# Editing a minibinder against a bacterial DUF4426 protein

A tyrosine, with a flat ring for nonpolar contact and a hydroxyl for hydrogen bonding, lies on a strand just past a short turn in the target, a bacterial DUF4426 domain-containing protein. Helices, loops and other strands make up the surface around it.

Target sequence: MKNLKNTLIWASAFFFLTLGAVSQAGSINKTSKEYADHIVYYNAFPTDSLPSQMTKQYGLKRSKNYAMINISVMEKGAGVPTGVKSQVTGQLKNLMGQSRALEFREIKEGQAVYYIAQIGVQSKEVVNFSIDIIPEGSKEKYEIKFSKKF

Starting minibinder, 90 residues: MSKKEEKEKIIYEIYEILKEEKNNPEVMQQRPKLFFEPGEPNDEVAAAVIKAAEKIEDKEKRKKLLELYLKLLEDGEEELKEYIEELKKQ

Here is the predicted structure of the unmutated complex.
């Protein structure tokens, strides 16, 4: 019994670390931030990380020289968090201080709502993202800042 | 068919299964990690697949999802593969 629990705990700890729900106590989530009423999932990665059919579906250029930024805003409630429409704006800066605005598109798939933007990137470029999110029906403004090296 | 093309097909099949669950909030909360994470299997993708599979009520769909992911893990860690094989039996 205890050995089976230790094996499942090992696999659960692995699983927990990759869920992105908790950022402390052996769980670091660089792709989410939790607030009182919402959870925001965010990431940026090269578009050649996606299957070609998916990039075609979402009108992305599949290349190591393009990155997609993904924002998903989930509203907490009595049950499982669900996607919520939001105003999502942002910009990026490279290390030389050059700034570009992010242009997000909303995608709705059932109860999922998320926002994608595409940017051109160069190999080994470090990009600083600054993203503002206002969930619909909320007076809160969330600020997400993160860096990514491409 | 190249190995890269075969993996892309498997990833697309996984995506289509999860898309069938688009009205299941417990599955869909995992999808941002699966749909927009890098395409190669990693710890974050593995956890998202496992958590989604645990919340799929249709046992045949859940089993198919886990089988597809196992194909992606052909060179992955044996402990992860063993864990997913155990989940498949449930």
């Amino acid at each position: 019994m205890k050995n089976l629990k230790n094996t499942l705990i090992w696999a659960s700890a692995f699983f927990f670390l990759t869920l992105g729900a908790v950022s402390q106590a052996g769980s670091i989530n660089k792709t989410s931030k939790e607030y009182a009423d919402h959870i925001v999932y965010y990431n940026a990665f090269p578009t050649d990380s996606l299957p070609s059919q998916m990039t075609k579906q979402y009108g992305l250029k599949r290349s190591k020289n393009y990155a997609m930024i993904n924002i998903s805003v989930m509203e907490k409630g009595a049950g499982v968090p669900t996607g919520v429409k939001s105003q999502v704006t942002g910009q990026l800066k490279n290390l030389m201080g050059q700034s570009r605005a992010l242009e997000f598109r909303e995608i709705k798939e059932g109860q999922a709502v998320y926002y994608i933007a595409q940017i051109g990137v160069q190999s080994k470029e470090v990009v600083n993202f600054s993203i503002d999110i206002i969930p619909e029906g909320s007076k809160e403004k969330y600020e997400i800042k993160f860096s990514k090296k491409f | 068919m190249s190995k890269k093309e075969e993996k892309e097909k498997i990833i697309y099949e996984i995506y289509e299964i999860l898309k069938e669950e688009k009205n299941n909030p417990e599955v869909m909360q995992q999808r941002p990690k699966l749909f927009f994470e890098p395409g190669e299997p990693n710890d974050e993708v593995a956890a998202a697949v496992i958590k989604a599979a645990e919340k799929i009520e249709d046992k045949e769909k859940r089993k198919k999802l886990l089988e597809l992911y196992l194909k992606l893990l052909e060179d992955g860690e044996e402990e992860l593969k063993e864990y997913i094989e155990e989940l498949k039996k449930q």

All structures and binding outcomes here come from computed models of the complex, and none is measured. Each mutant is made from the best design so far, called the current lead, and compared with it. Edits are always in the binder, and target residues are identified as such.

## 1. Mutant P32->I

What does P32->I do to predicted affinity for the target?

Result: It raises it, and this mutant becomes the current lead. The starting design has no reliable placement on the target. With the edit, I32 in helix 2 nestles against target Y41, M74, A112 and Y114. Isoleucine plausibly suits this largely nonpolar patch of strands, and removing proline may also steady the helix.

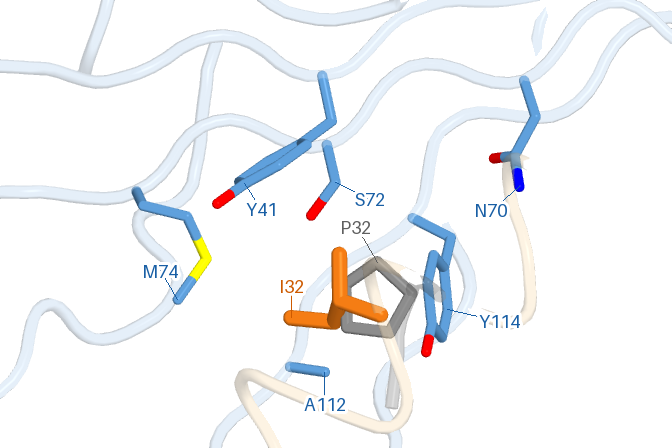
P32->I near target Y41, M74, A112 and Y114, with the old side chain gray, the new one orange and target residues blue. Only one of the repeated predictions is pictured each time, with dashes for its possible hydrogen bonds; the text goes by what most predictions agree on, which may be fewer bonds.

## 2. Mutant P38->I

Does P38->I leave predicted affinity intact?

Result: No, it drops, so P38 stays. This loop proline rests against target F45 and L50. Isoleucine keeps the first contact but trades the second for target M54, and the binder moves, taking its M28 from target E109 to A112. Both side chains are nonpolar, so proline's advantage may be the way it constrains the loop.

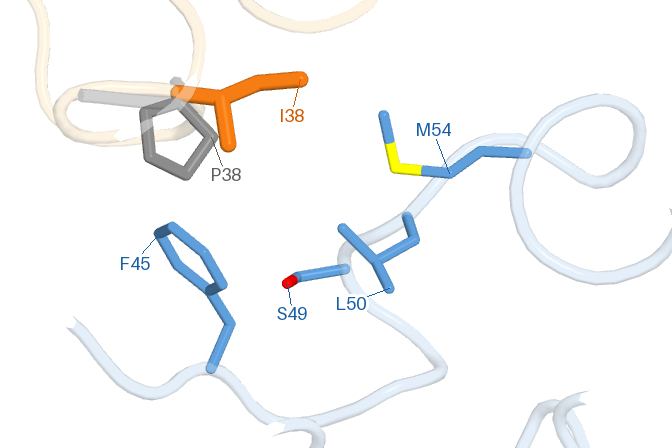
P38->I beside target F45, L50 and M54.

## 3. Mutant E8->D

If the current lead acquires E8->D, which way is binding expected to move?

Result: Probably nowhere, and the edit is not kept. In helix 1, either acid touches target P51 and forms a salt bridge with target R62. The shorter side chain apparently still brings its charge close enough.

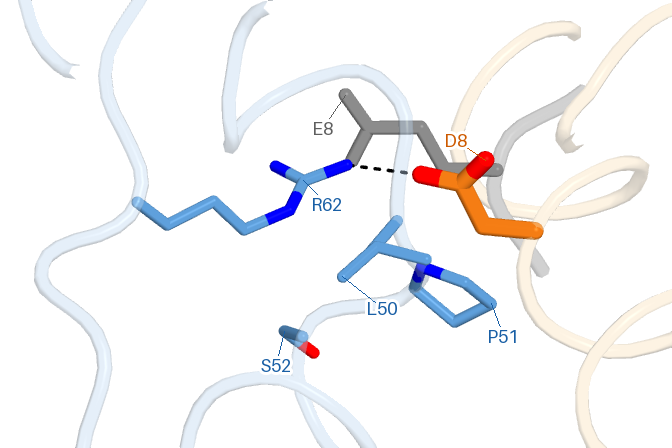
E8->D with target P51, S52 and R62.

## 4. Mutant E26->V

Which is predicted to bind more tightly, the E26->V mutant or the current lead?

Result: The current lead, which stays. E26 in helix 2 lies against V80 in a target loop, which valine only grazes. The binder shifts, and its Q29 also loses target V80. Valine may be too short for this contact despite its nonpolar character.

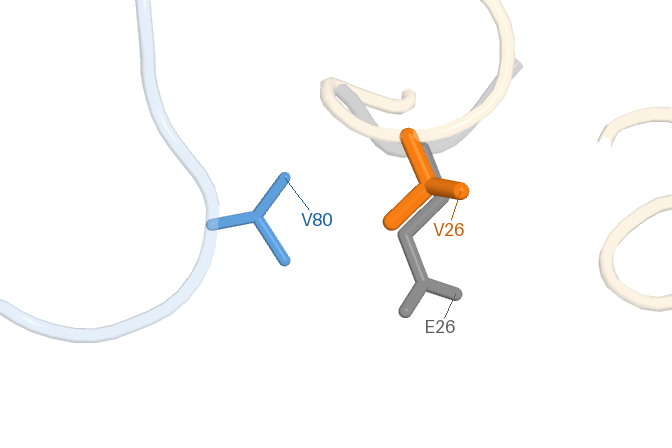
E26->V next to target V80.

## 5. Mutant E37->L

Is modelled binding preserved in the E37->L mutant?

Result: Yes, essentially, and the current lead stands. Glutamate and leucine at this loop position both merely brush target T31, although the binder settles differently. With so little contact, there seems little for a nonpolar side chain to gain.

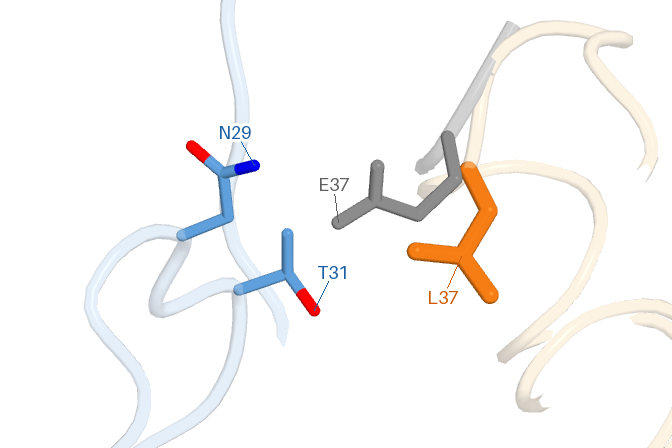
E37->L near target N29 and T31.

## 6. Mutant D43->I + E54->L

With D43->I + E54->L, is predicted binding tightened or loosened?

Result: Loosened, and neither edit is kept. Both helix 3 acids lie by the target's hydrophobic N-terminal stretch, D43 against target L19 and E54 just skimming target S12. Nonpolar replacements might seem a good match, yet the mutant cannot be placed on the target with confidence. The contacts do not explain why, and neither edit can be blamed alone.

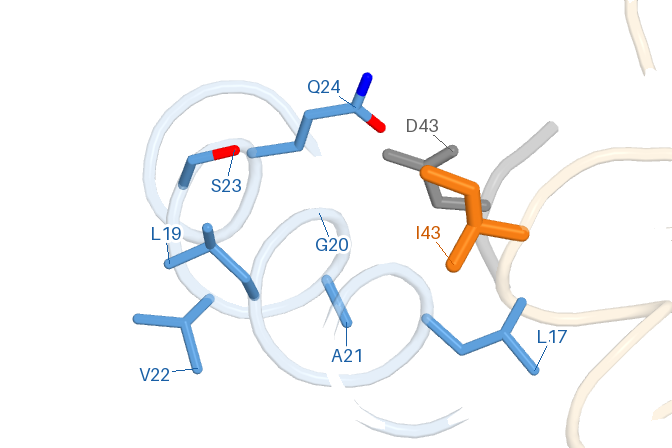
D43->I with target L17, L19 and V22.

## 7. Mutant K51->F

What does K51->F do to computed affinity?

Result: It lowers it, so K51 stays. This helix 3 lysine hardly reaches target F16, and with phenylalanine no dependable binding arrangement emerges. Losing a charged, helix-friendly residue might unsettle the binder, but the contacts leave the cause open.

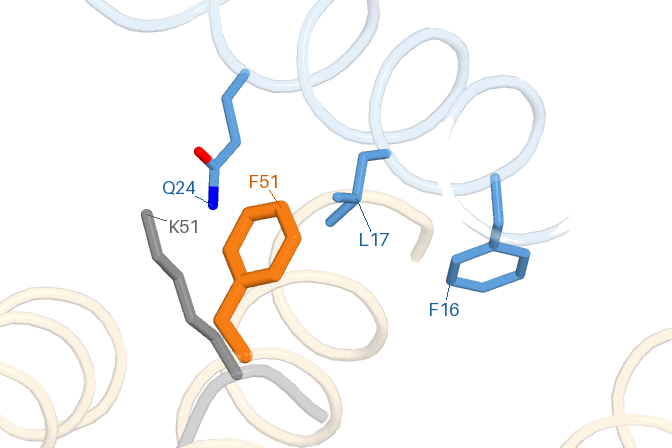
K51->F near target F16, L17 and Q24.

## 8. Mutant R31->K

Does R31->K leave modelled affinity intact?

Result: No, it falls, and R31 remains. This helix 2 arginine forms a salt bridge with target E109. Lysine keeps the bridge and adds a hydrogen bond to target Y114, but the binder moves and its K19 no longer rests on target E109. Charge alone seems insufficient, and arginine's longer reach and broad tip may position the helix better.

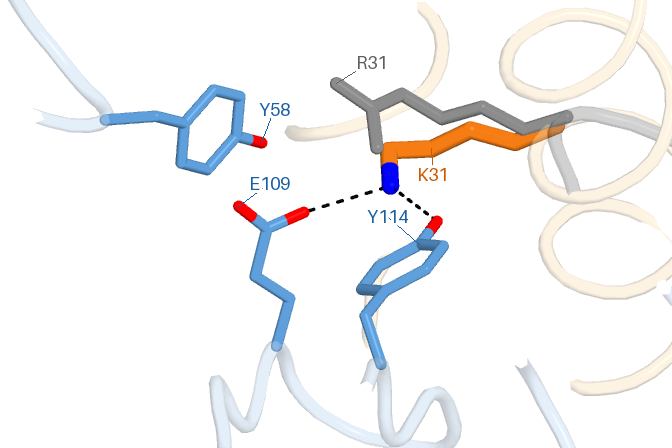
R31->K among target Y58, E109 and Y114.

## 9. Mutant E37->M

Suppose the current lead takes on E37->M: where does predicted binding go?

Result: It stays about flat, and the edit is left behind. Methionine, like glutamate, makes only glancing contact with target T31. As the binder repositions, its Y83 gains contact with target W10 and its M28 leaves target E109. Position 37 again looks tolerant.

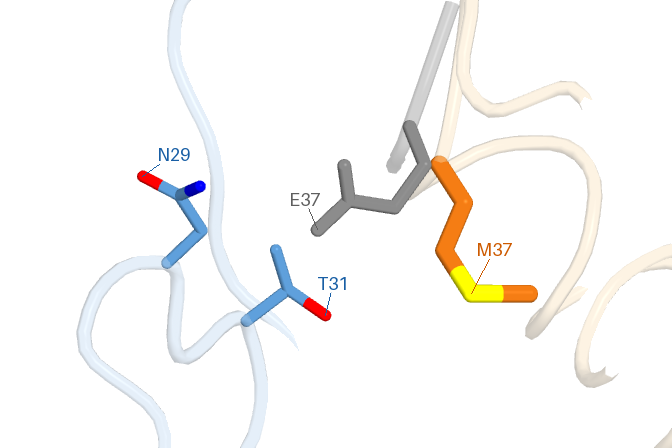
E37->M beside target N29 and T31.

## 10. Mutant I32->V

Between the I32->V mutant and the current lead, which is expected to bind more tightly?

Result: Neither, as they look equivalent, and I32 is retained. Valine still meets target Y41 and Y114 but loses target M74 and A112. This suggests that a branched nonpolar residue touching the tyrosines, in place of proline, provides most of the benefit.

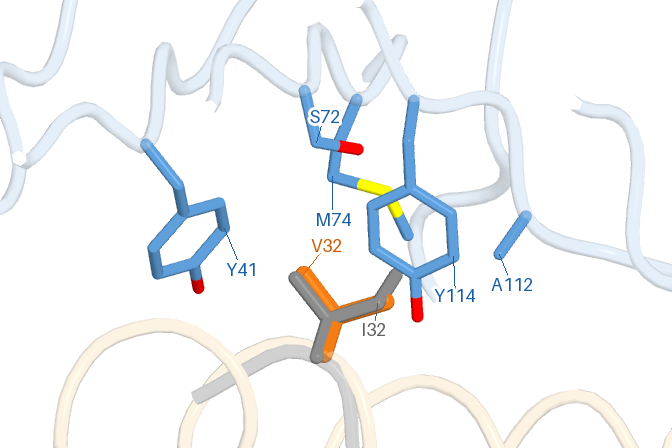
I32->V with target Y41, M74, A112 and Y114.

## 11. Mutant A47->M + Y83->H

Is predicted binding preserved with A47->M + Y83->H?

Result: Yes, it is much the same, and neither edit is adopted. A47 in helix 3 touches target F16 and L19, while Y83 in helix 5 hydrogen bonds to target S12. In the repositioned mutant, neither replacement has a consistent partner. These contacts with the target's N-terminal stretch therefore appear dispensable.

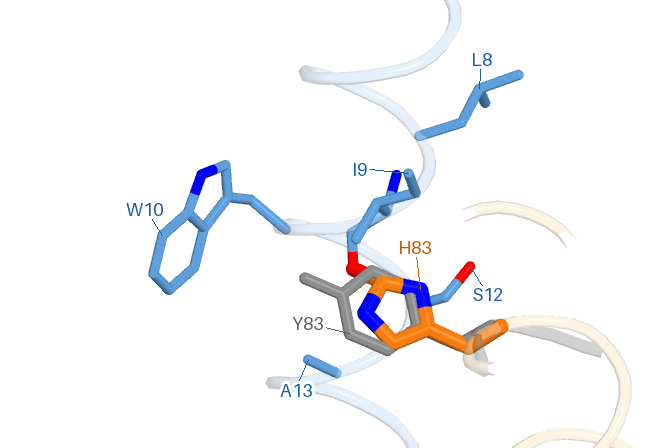
Y83->H near target W10 and S12, with the old binder overlaid on the new placement.

## 12. Mutant F35->M

Does F35->M tighten or loosen modelled binding?

Result: Seemingly neither, so the current lead stands. F35 in helix 2 spreads across target M54, Y58, M68, N70, Y114 and I116. Methionine retains only target M54, Y58 and Y114, suggesting that the ring's wider coverage is not essential.

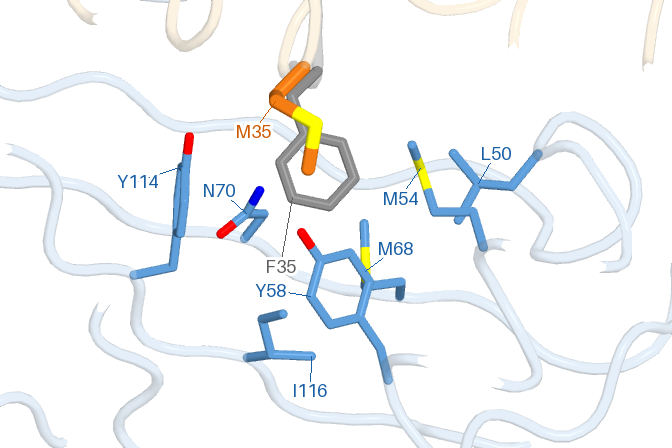
F35->M among target M54, Y58, M68, N70, Y114 and I116.

## 13. Mutant F35->I + E37->N

What does F35->I + E37->N do to expected affinity?

Result: It raises it, and both edits enter the current lead. Of phenylalanine's partners, I35 keeps only target M54, while N37 grazes target T31 as glutamate does. The binder shifts, and its Y15 takes over from its E8 against target P51. A smaller residue at 35 may let the helices seat better, but neither edit is tested alone, so the credit belongs to the pair.

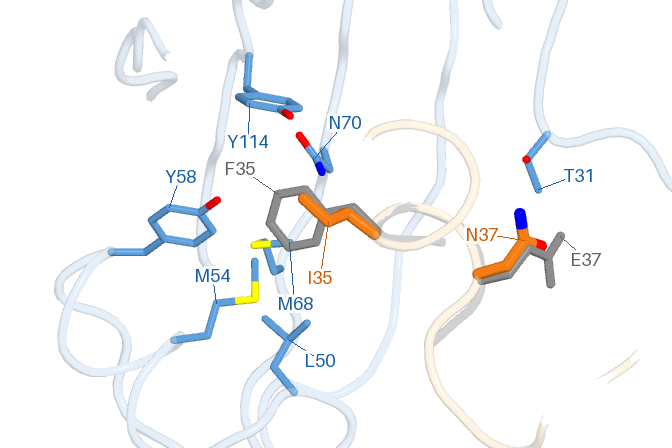
F35->I + E37->N with target T31, M54, Y58 and Y114.

## 14. Mutant M28->R

Does predicted affinity stay intact after M28->R?

Result: No, it declines, and M28 stays. This helix 2 methionine lies along target E109 and Q111. Arginine touches target Q111 and A112 and hydrogen bonds to the backbone of target P81, but the binder is displaced. Its K22 loses contact with target G110 and a backbone hydrogen bond with target Q111, and its P25 leaves target T82. Those losses probably outweigh the new bond.

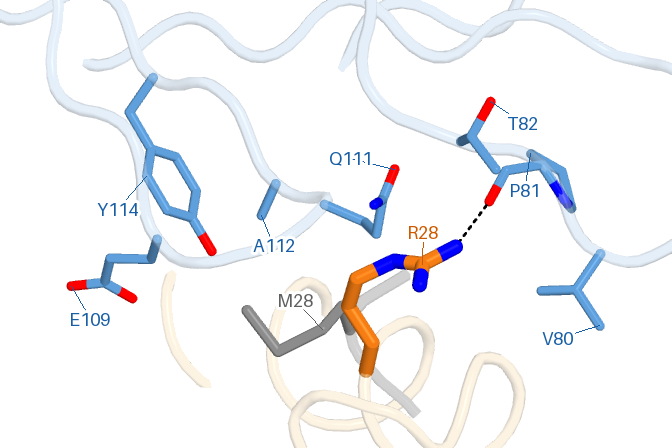
M28->R near target P81, E109, Q111 and A112.

## 15. Mutant F36->N

If F36->N is added to the current lead, which way does computed binding move?

Result: Upward by a large margin, making this mutant the current lead. At the end of helix 2, F36 contacts target Y41, Y42, N70, I71, S72 and Y114, and its backbone hydrogen bonds to target N43. Asparagine keeps that bond, fits against target N43 and N70, and adds a hydrogen bond to the latter.

Nearby, binder Q29 now meets target Y41, binder R31 hydrogen bonds to target Y58, and binder I35 reaches target Y114. A small amide likely suits the target's asparagines better than a bulky ring does, while leaving room for its neighbours to engage.

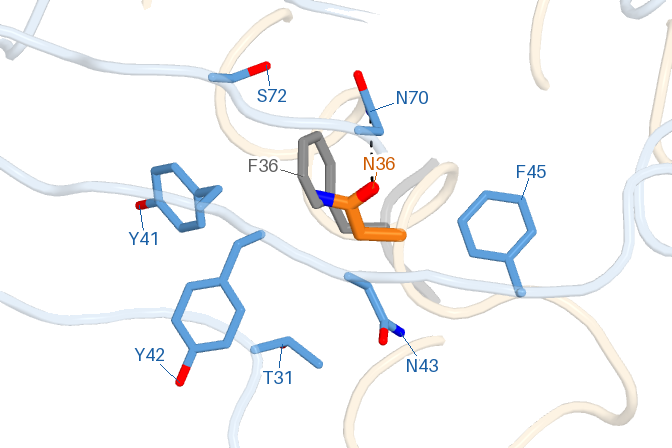
F36->N with target Y41, N43, N70 and S72.

## 16. Mutant R31->F

Which binds more tightly in the models, the R31->F mutant or the current lead?

Result: The current lead does, so R31 is kept. Arginine pairs with target E109 and hydrogen bonds to target Y58 and Y114, whereas phenylalanine only leans on target Y114. Binder K19 also loses its salt bridge with target E109, and binder I35 loses target M54. The ring apparently cannot stand in for this polar network.

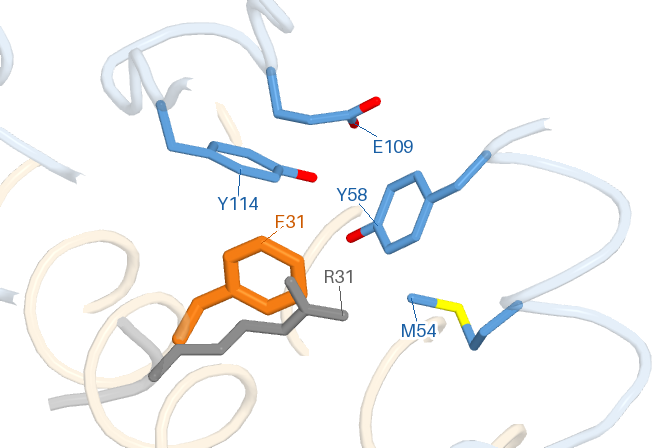
R31->F among target M54, Y58, E109 and Y114.

## 17. Mutant E26->I

Is binding expected to be preserved in the E26->I mutant?

Result: Yes, essentially, and E26 stays. Isoleucine maintains the contact with target V80, though binder R31 loses its hydrogen bond to target Y58. Since the shorter valine fares worse in an earlier lead, reach may matter more than charge here.

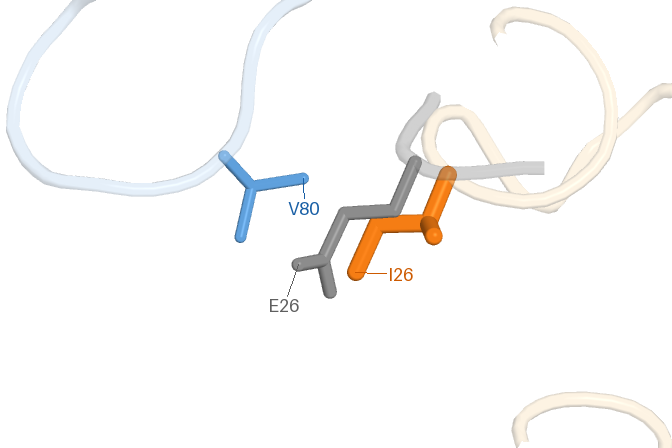
E26->I next to target V80.

## What this target wants from a binder

The best design overall is mutant 15, which carries P32->I + F35->I + F36->N + E37->N. Its interface is modelled with confidence, and it is predicted to bind far better than the starting design.

Final sequence: MSKKEEKEKIIYEIYEILKEEKNNPEVMQQRIKLINNPGEPNDEVAAAVIKAAEKIEDKEKRKKLLELYLKLLEDGEEELKEYIEELKKQ

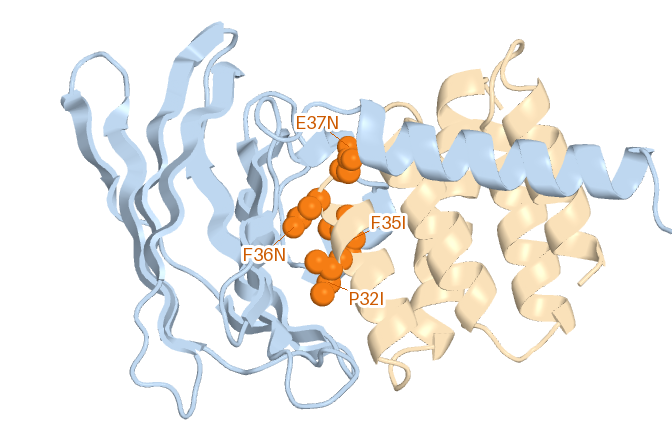
The final complex, with the target pale blue, the binder pale orange and the side chains that differ from the start as orange spheres.

Binder helix 2 carries the centre of the interface. The predictions favor a branched nonpolar residue at 32 against target Y41 and Y114, arginine at 31 linking target E109, Y58 and Y114, and asparagine at 36 beside target N43 and N70. Position 35 accepts nonpolar side chains smaller than phenylalanine, while 37 tolerates varied chemistry.

Around this centre, the models favor keeping M28 by target Q111, P38 on target F45, and a residue at 26 long enough to reach target V80. Helix 1 adds an acid at 8 for target R62, Y12 and Y15 against target P51 and M54, and K19 paired with target E109, although of these only position 8 is varied.

The predictions argue against lysine or phenylalanine at 31, arginine at 28, valine at 26 and isoleucine at 38. They also disfavor the tested swaps of helix 3 charges for nonpolar groups near the target's N-terminal stretch. Overall, they favor matching each side chain's size and polarity to its patch of the target over simply adding hydrophobic bulk.